User: A binder for the translation repressor RelE faces a surface where greasy side chains lie among charged ones. How can a nanobody cover the first kind while satisfying the second?

Target: MWRVVFDKKAEKQFNGLDAQVKKRIAKFIDERLIPSSDPRDLGKPLVGKSFGNHIRFRIGDYRLICDIQDQEITILVLRIGHRREIYRG

Starting nanobody: QLQLQESGPGLVKPSETLSLTCTVSGGSNLKEFFLWGWIRQPPGKGLEWIGHIHHLGVTDYEPSLENRVTISVDTSKNQFSLKLSSVTAADTAVYYCARILGKRRVDHRGQGTLVTVSS

Co-folded model of the target and the binder:
């Protein structure tokens, strides 16, 4: 069972979403990420020097960018946003 | 070890508001993204899910209760609460606070507190 933790930027981004988007993202975290054996199977790695080995998850038009910390059994949510906006840094 | 402890009055008058608090201790805290919620067991009946919340404020409530129930969280005190308004004798039950996994599965719960609705 994975712990999911939001960094401060991701918390701010989550809080700015409308209520139905928040519910869809929360449901994905609760039902898919937390109980997964390997959360990488649910997403795609981001490639590029600025992203390292982070994993992207898709929830409709929204994306979660996470750091998977295997030794702490923790998924750190780094960014949340609409697919057209989340890569602008 | 994760510990959940219910507190609040055990007797509530009809039409008033039932108010309970859950204190979380023992290694987990409310800033971790888990579902924190309330379930109850009326006399002679099975467990009933009331609702849950996570620390960023997304709630989900049992539809038959949703107009009477509020669950809130105070991360600074590591507590979350239940308010159930306009109670009747049908709300008499043992109330449990719980950490809930997706699909309403209870992962950990408190020992429970009996709340009786009576004149």
């Amino acid at each position: 069972m994975w712990r999911v933790v939001f960094d401060k930027k991701a918390e701010k981004q989550f809080n700015g979403l409308d209520a139905q988007v928040k519910k869809r993202i929360a449901k994905f975290i609760d039902e898919r990420l937390i109980p997964s054996s390997d959360p990488r199977d649910l997403g795609k790695p981001l490639v590029g020097k600025s992203f390292g080995n982070h994993i992207r998850f898709r929830i409709g038009d929204y994306r979660l960018i996470c750091d998977i910390q295997d030794q702490e059994i923790t998924i750190l949510v780094l960014r949340i946003g609409h697919r057209r906006e989340i890569y602008r840094g | 070890q994760l510990q959940l402890q219910e507190s609040g009055p055990g007797l509530v008058k009809p039409s008033e508001t039932l108010s309970l608090t859950c204190t979380v201790s023992g290694g987990s805290n409310l800033k971790e993204f888990f579902l924190w919620g309330w379930i109850r067991q009326p006399p002679g009946k099975g467990l009933e899910w009331i609702g849950h919340i996570h620390h960023l404020g997304v709630t989900d409530y049992e539809p038959s209760l949703e107009n009477r129930v509020t669950i809130s969280v105070d991360t600074s005190k590591n507590q979350f609460s239940l308010k159930l308004s306009s109670v009747t004798a049908a709300d008499t039950a043992v109330y449990y606070c719980a950490r809930i996994l997706g699909k309403r599965r209870v992962d950990h719960r408190g020992q429970g507190t009996l709340v009786t609705v009576s004149s």

Model: Each round tests that by mutating the incumbent, the best design so far. Structures and binding outcomes alike are computed, and none has been measured. Numbering is sequential along each chain and follows no antibody scheme.

User: How do F34E, H54I and L56I affect the favourability of binding?

Model: It is predicted to fall sharply. Originally, binder Phe34 rests against target Met1, Arg3 and Ile34, while binder His54 and Leu56 meet target Phe14. The variant has no reliable placement. Glutamate may suit its largely greasy surroundings poorly, but the mutations cannot be separated.

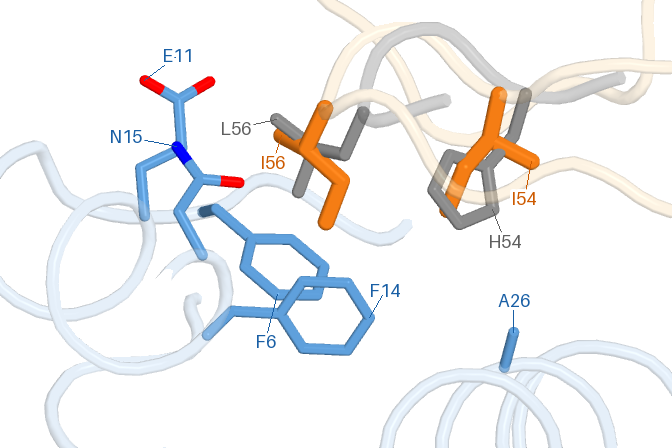
L56I and H54I near target Phe6, Glu11 and Phe14, with old side chains gray, new ones orange and target residues blue. In every panel, a dashed line is a polar contact in that particular model; a bond that most other predictions lack is treated as absent in the text.

User: Does the H55F, R104P variant bind more tightly than the incumbent?

Model: No, predicted binding is far weaker. Binder His55 only grazes target Glu11, and binder Arg104 has no lasting contact. That explains little, and the variant's position is uncertain.

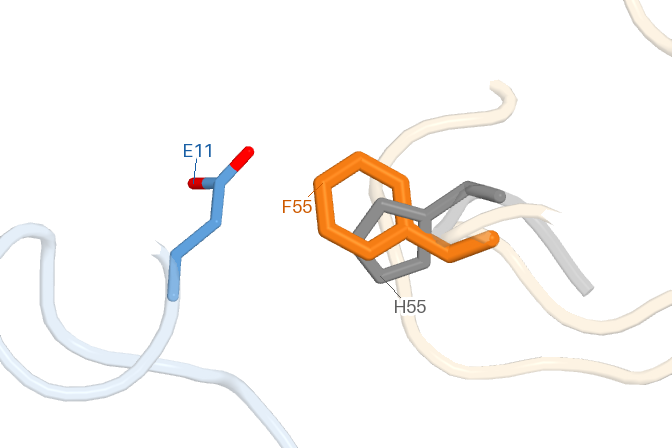
H55F beside target Glu11.

User: How would binding shift with E32T, L56I and R99Y?

Model: It is expected to weaken greatly, and no dependable complex emerges. Threonine cannot keep binder Glu32's salt bridge to target Arg3, and isoleucine may fit target Phe6 and Phe14 less well than leucine. Binder Arg99 merely brushes target Met1.

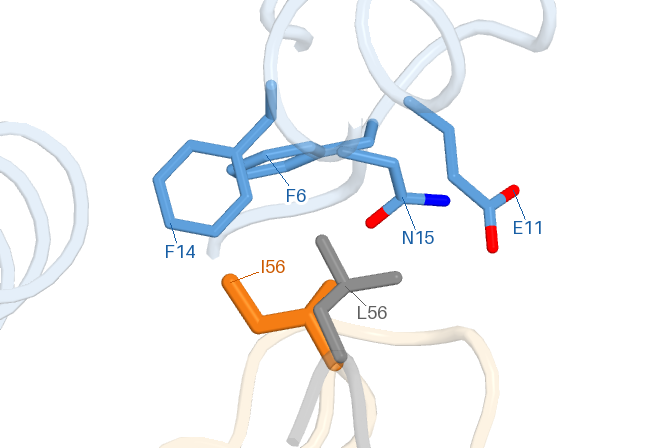
L56I beside target Phe6, Glu11 and Phe14.

User: Would you expect F33H, F34M and T59I to help engagement?

Model: No, they are predicted to hinder it severely, leaving the pose unresolved. Binder Phe33 nestles among target Val4, Phe6, Ala26 and Ile29, plausibly a poor home for polar histidine. The binder also gives up the Phe34 ring, while its Thr59 hardly reaches target Lys23.

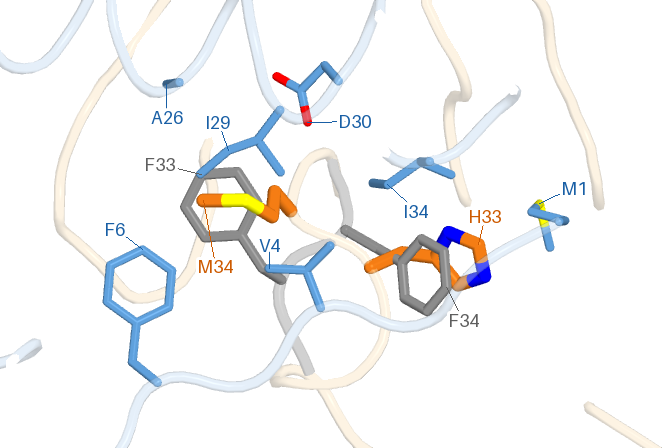
F33H and F34M, overlaid on the earlier pose, near target Met1, Val4, Phe6 and Ile34.

User: What do H54Y and H55Y do to the favourability of binding?

Model: It goes up in the prediction, making this the incumbent. Binder residue 54 trades target Phe14 for Ala26 and Asp30, hydrogen bonding to the Ala26 backbone. Binder Tyr55 turns a glancing touch on target Glu11 into close contact and a hydrogen bond, although binder Phe34 leaves target Arg3. Tyrosine's longer reach may explain the pair's gain.

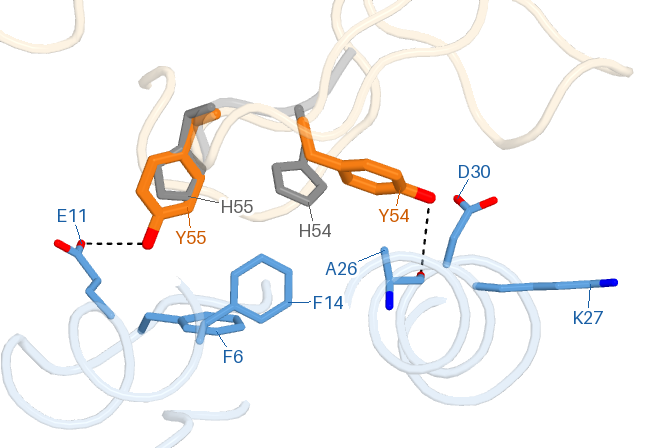
H54Y and H55Y near target Glu11, Phe14, Ala26 and Asp30.

User: Is binding tighter with F33W, L56D and R99G added?

Model: No, modelled binding is much weaker, with no trustworthy pose. Tryptophan may crowd the space by target Val4 and Ile29, and aspartate puts negative charge where leucine touches target Glu11 and Phe14. Glycine removes only a faint contact with target Met1.

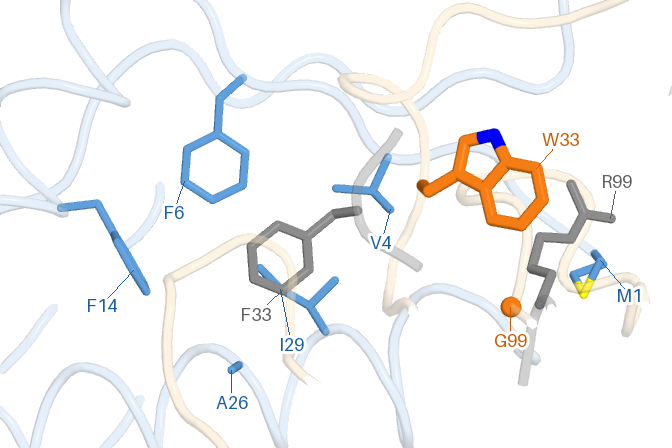
F33W and R99G, overlaid on the earlier pose, near target Met1, Val4, Phe6 and Ile29.

User: How would binding shift if the binder took on L35Q?

Model: It is predicted to strengthen greatly, and the mutation is kept. Leucine simply leans against target Asp30, whereas glutamine keeps that contact and adds a hydrogen bond. An amide is probably the better neighbour for a carboxylate. Binder Phe34 also regains target Arg3, while binder Tyr54 loses its bond to the target backbone.

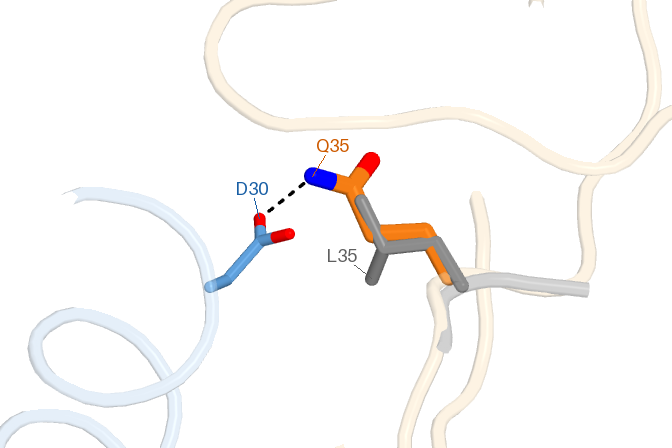
L35Q beside target Asp30.

User: Should Y55N, V58K and L101M help engagement?

Model: No, they are expected to hinder it badly. In the incumbent, Tyr55 bonds to target Glu11, Leu101 covers target Met1, and Val58 meets target Phe14, Lys22 and Lys23. Another lysine there could be repelled, but the variant cannot be placed reliably.

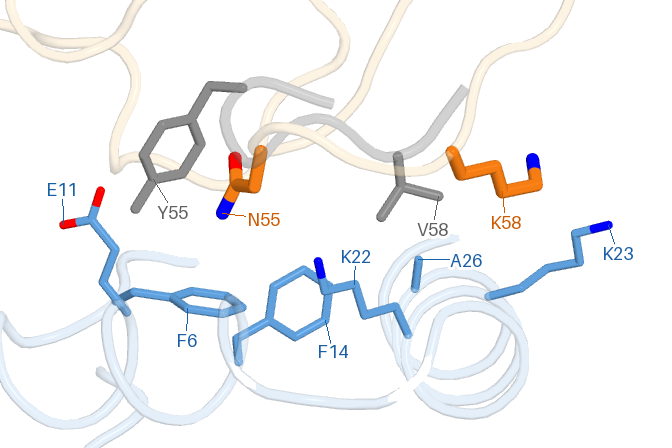
V58K and Y55N near target Glu11, Phe14, Lys22 and Lys23.

User: How is favourability affected by E32Q and F33Y?

Model: Computed favourability drops steeply. Binder Gln32 still touches target Arg3, but without the salt bridge. Binder Tyr33 keeps phenylalanine's neighbours yet loses the backbone-to-backbone hydrogen bond with target Val4, and binder Phe34 leaves target Met1. Either mutation could be responsible.

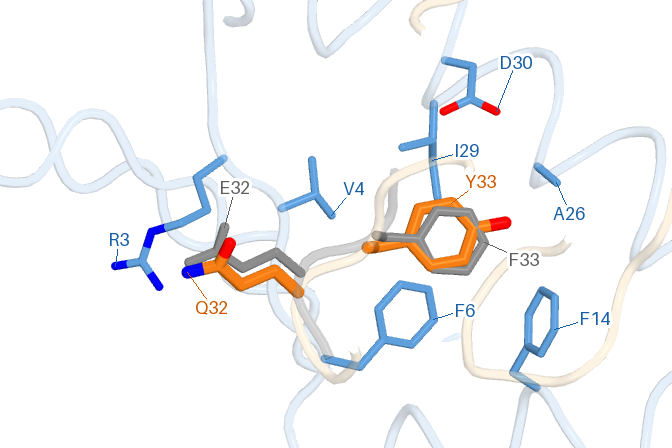
F33Y and E32Q near target Arg3, Val4, Phe6 and Ile29.

User: Does the K103R variant bind more tightly?

Model: No, predicted binding is essentially unchanged, so the incumbent stays. The lysine skims target Glu31, while the arginine lies near the similarly charged target Lys27. Neither appears to contribute much.

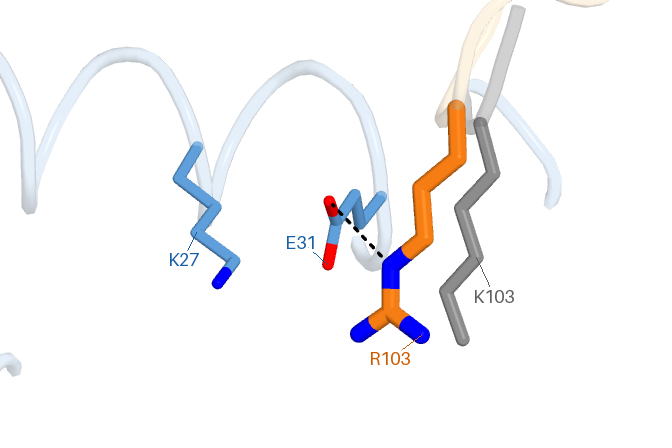
K103R near target Lys27 and Glu31.

User: Which way would F34W move binding?

Model: It is predicted to weaken. Tryptophan retains target Arg3 and Ile34 but loses Met1, suggesting that the smaller phenyl ring fits this patch better.

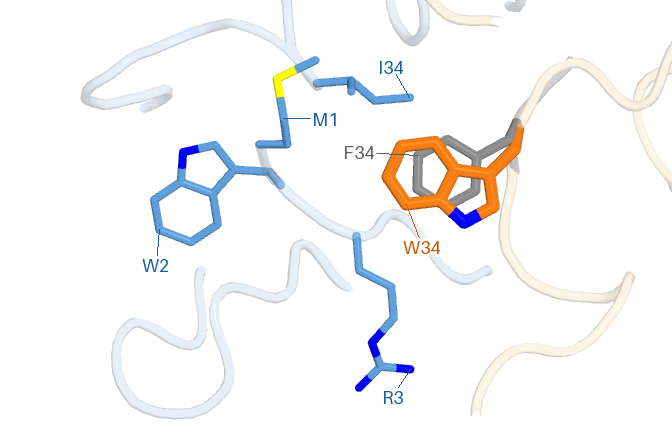
F34W near target Met1, Arg3 and Ile34.

User: Would you expect N29S to help?

Model: No, modelled engagement seems unaffected, and the incumbent stands. Neither asparagine nor serine makes a persistent contact with the target.

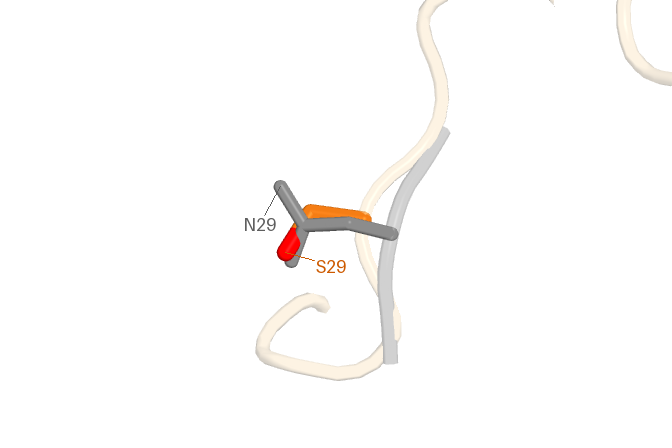
N29S, with no target residue close enough to draw.

User: What happens to favourability with K31P, E32Q and R99Y?

Model: It goes far down in the prediction, with no credible pose. The salt bridge to target Arg3 is again forfeited. Binder Lys31 and Arg99 scarcely touch the target, though proline might distort the loop carrying binder Phe33.

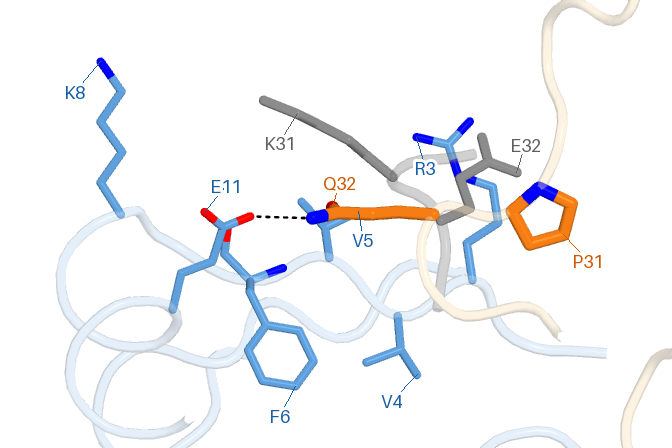
E32Q and K31P near target Arg3, Val4 and Val5.

User: Do Q35L, Y55H and L101Y tighten binding?

Model: No, computed binding is far weaker. Binder Leu35 cannot hydrogen bond to target Asp30, and binder Tyr54, which also bonds to it in the incumbent, lets go. Binder Phe34 loses target Arg3 too. These losses apparently dominate, although binder His55 still bonds to target Glu11 and binder Tyr101 reaches target Ile34 as well as Met1.

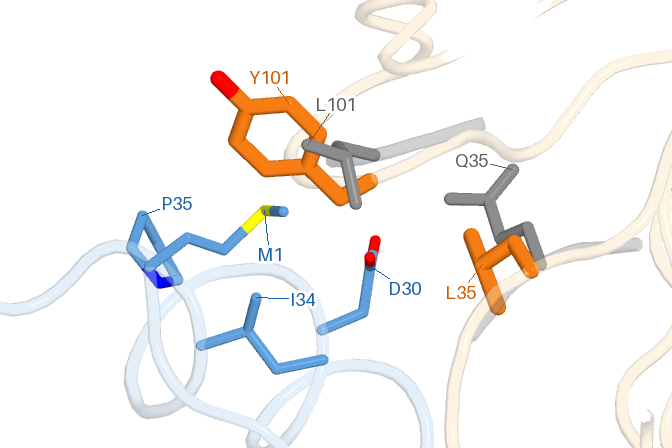
L101Y and Q35L near target Met1, Asp30 and Ile34.

User: How would binding respond to E32D, F34H and R99K?

Model: It is expected to weaken sharply. Binder Asp32 preserves the salt bridge, but binder His34 keeps only target Ile34, losing Met1 and Arg3. Binder Lys99 has no stable contact, and binder Tyr54 sits less snugly against target Asp30. Reduced hydrophobic cover is one plausible cause.

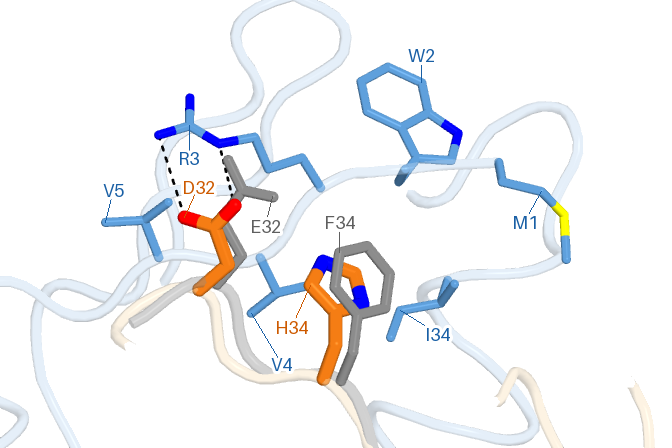
F34H and E32D near target Met1, Arg3 and Ile34.

User: Would Q35A, Y54E and Y55H aid engagement?

Model: No, they are predicted to hinder it greatly, and the pose is uncertain. Binder Gln35 and Tyr54 both hydrogen bond to target Asp30; alanine cannot, and glutamate may repel it. Histidine also shortens the side chain facing target Glu11.

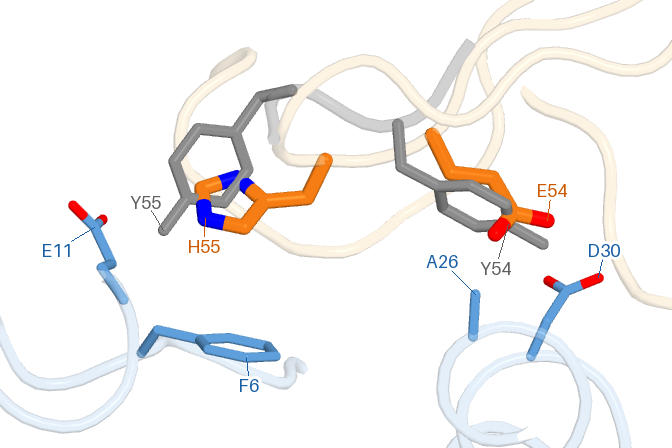
Y54E and Y55H near target Glu11, Ala26 and Asp30.

User: How do N29S, L30I and K103R affect favourability?

Model: Predicted favourability goes up, and all three are kept. Binder residues 29 and 30 have no lasting target contact before or after, and residue 103 still skims target Glu31. However, binder Lys31 gains a salt bridge to target Glu11, perhaps through a shift in its loop. N29S and K103R are each neutral alone, but L30I is not tested alone, so the credit belongs to the combination.

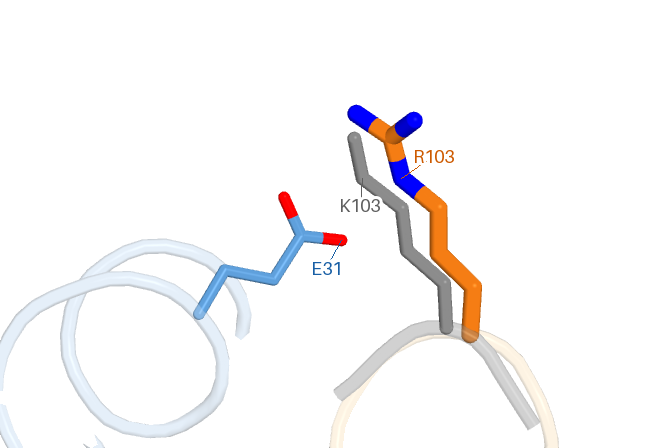
K103R beside target Glu31.

User: Which design is best overall, and what does this target want?

Model: The best carries N29S, L30I, L35Q, H54Y, H55Y and K103R. Its interface is confidently modelled, and its predicted binding is far better than the starting design's.

Final nanobody: QLQLQESGPGLVKPSETLSLTCTVSGGSSIKEFFQWGWIRQPPGKGLEWIGHIYYLGVTDYEPSLENRVTISVDTSKNQFSLKLSSVTAADTAVYYCARILGRRRVDHRGQGTLVTVSS

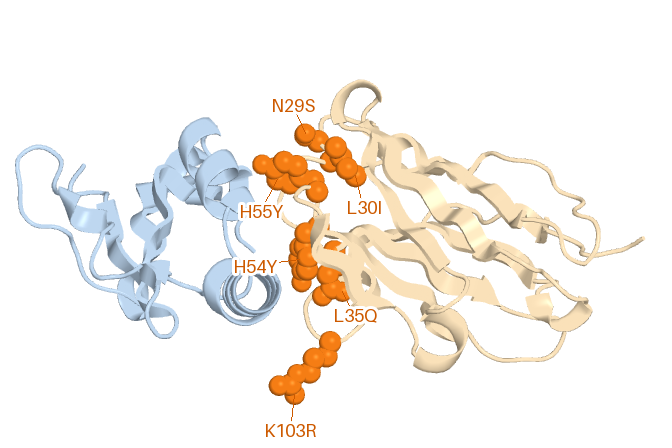
The final complex, with the target pale blue, the binder pale orange and side chains that differ from the start as orange spheres.

The predictions favor closely fitted hydrophobic groups, with polar partners for the target's charges. In the binder's CDR1, that means Phe33 against target Val4, Phe6, Ala26 and Ile29, with its backbone bond intact, and Phe34 across target Met1, Arg3 and Ile34. Binder Leu56 and Val58 cover target Phe14, and binder Leu101 covers target Met1.

Around these, they favor an acid at binder position 32 for target Arg3, binder Gln35 and Tyr54 as hydrogen bond donors for target Asp30, and binder Tyr55 and Lys31 for target Glu11. Glutamine at 35 is the clearest single gain.

They disfavor leucine at binder position 35 and tryptophan at 34. Less certainly, because these mutations come in groups, they argue against replacing binder Phe33, neutralizing binder Glu32, or placing like charges against target Glu11, Asp30, Lys22 and Lys23.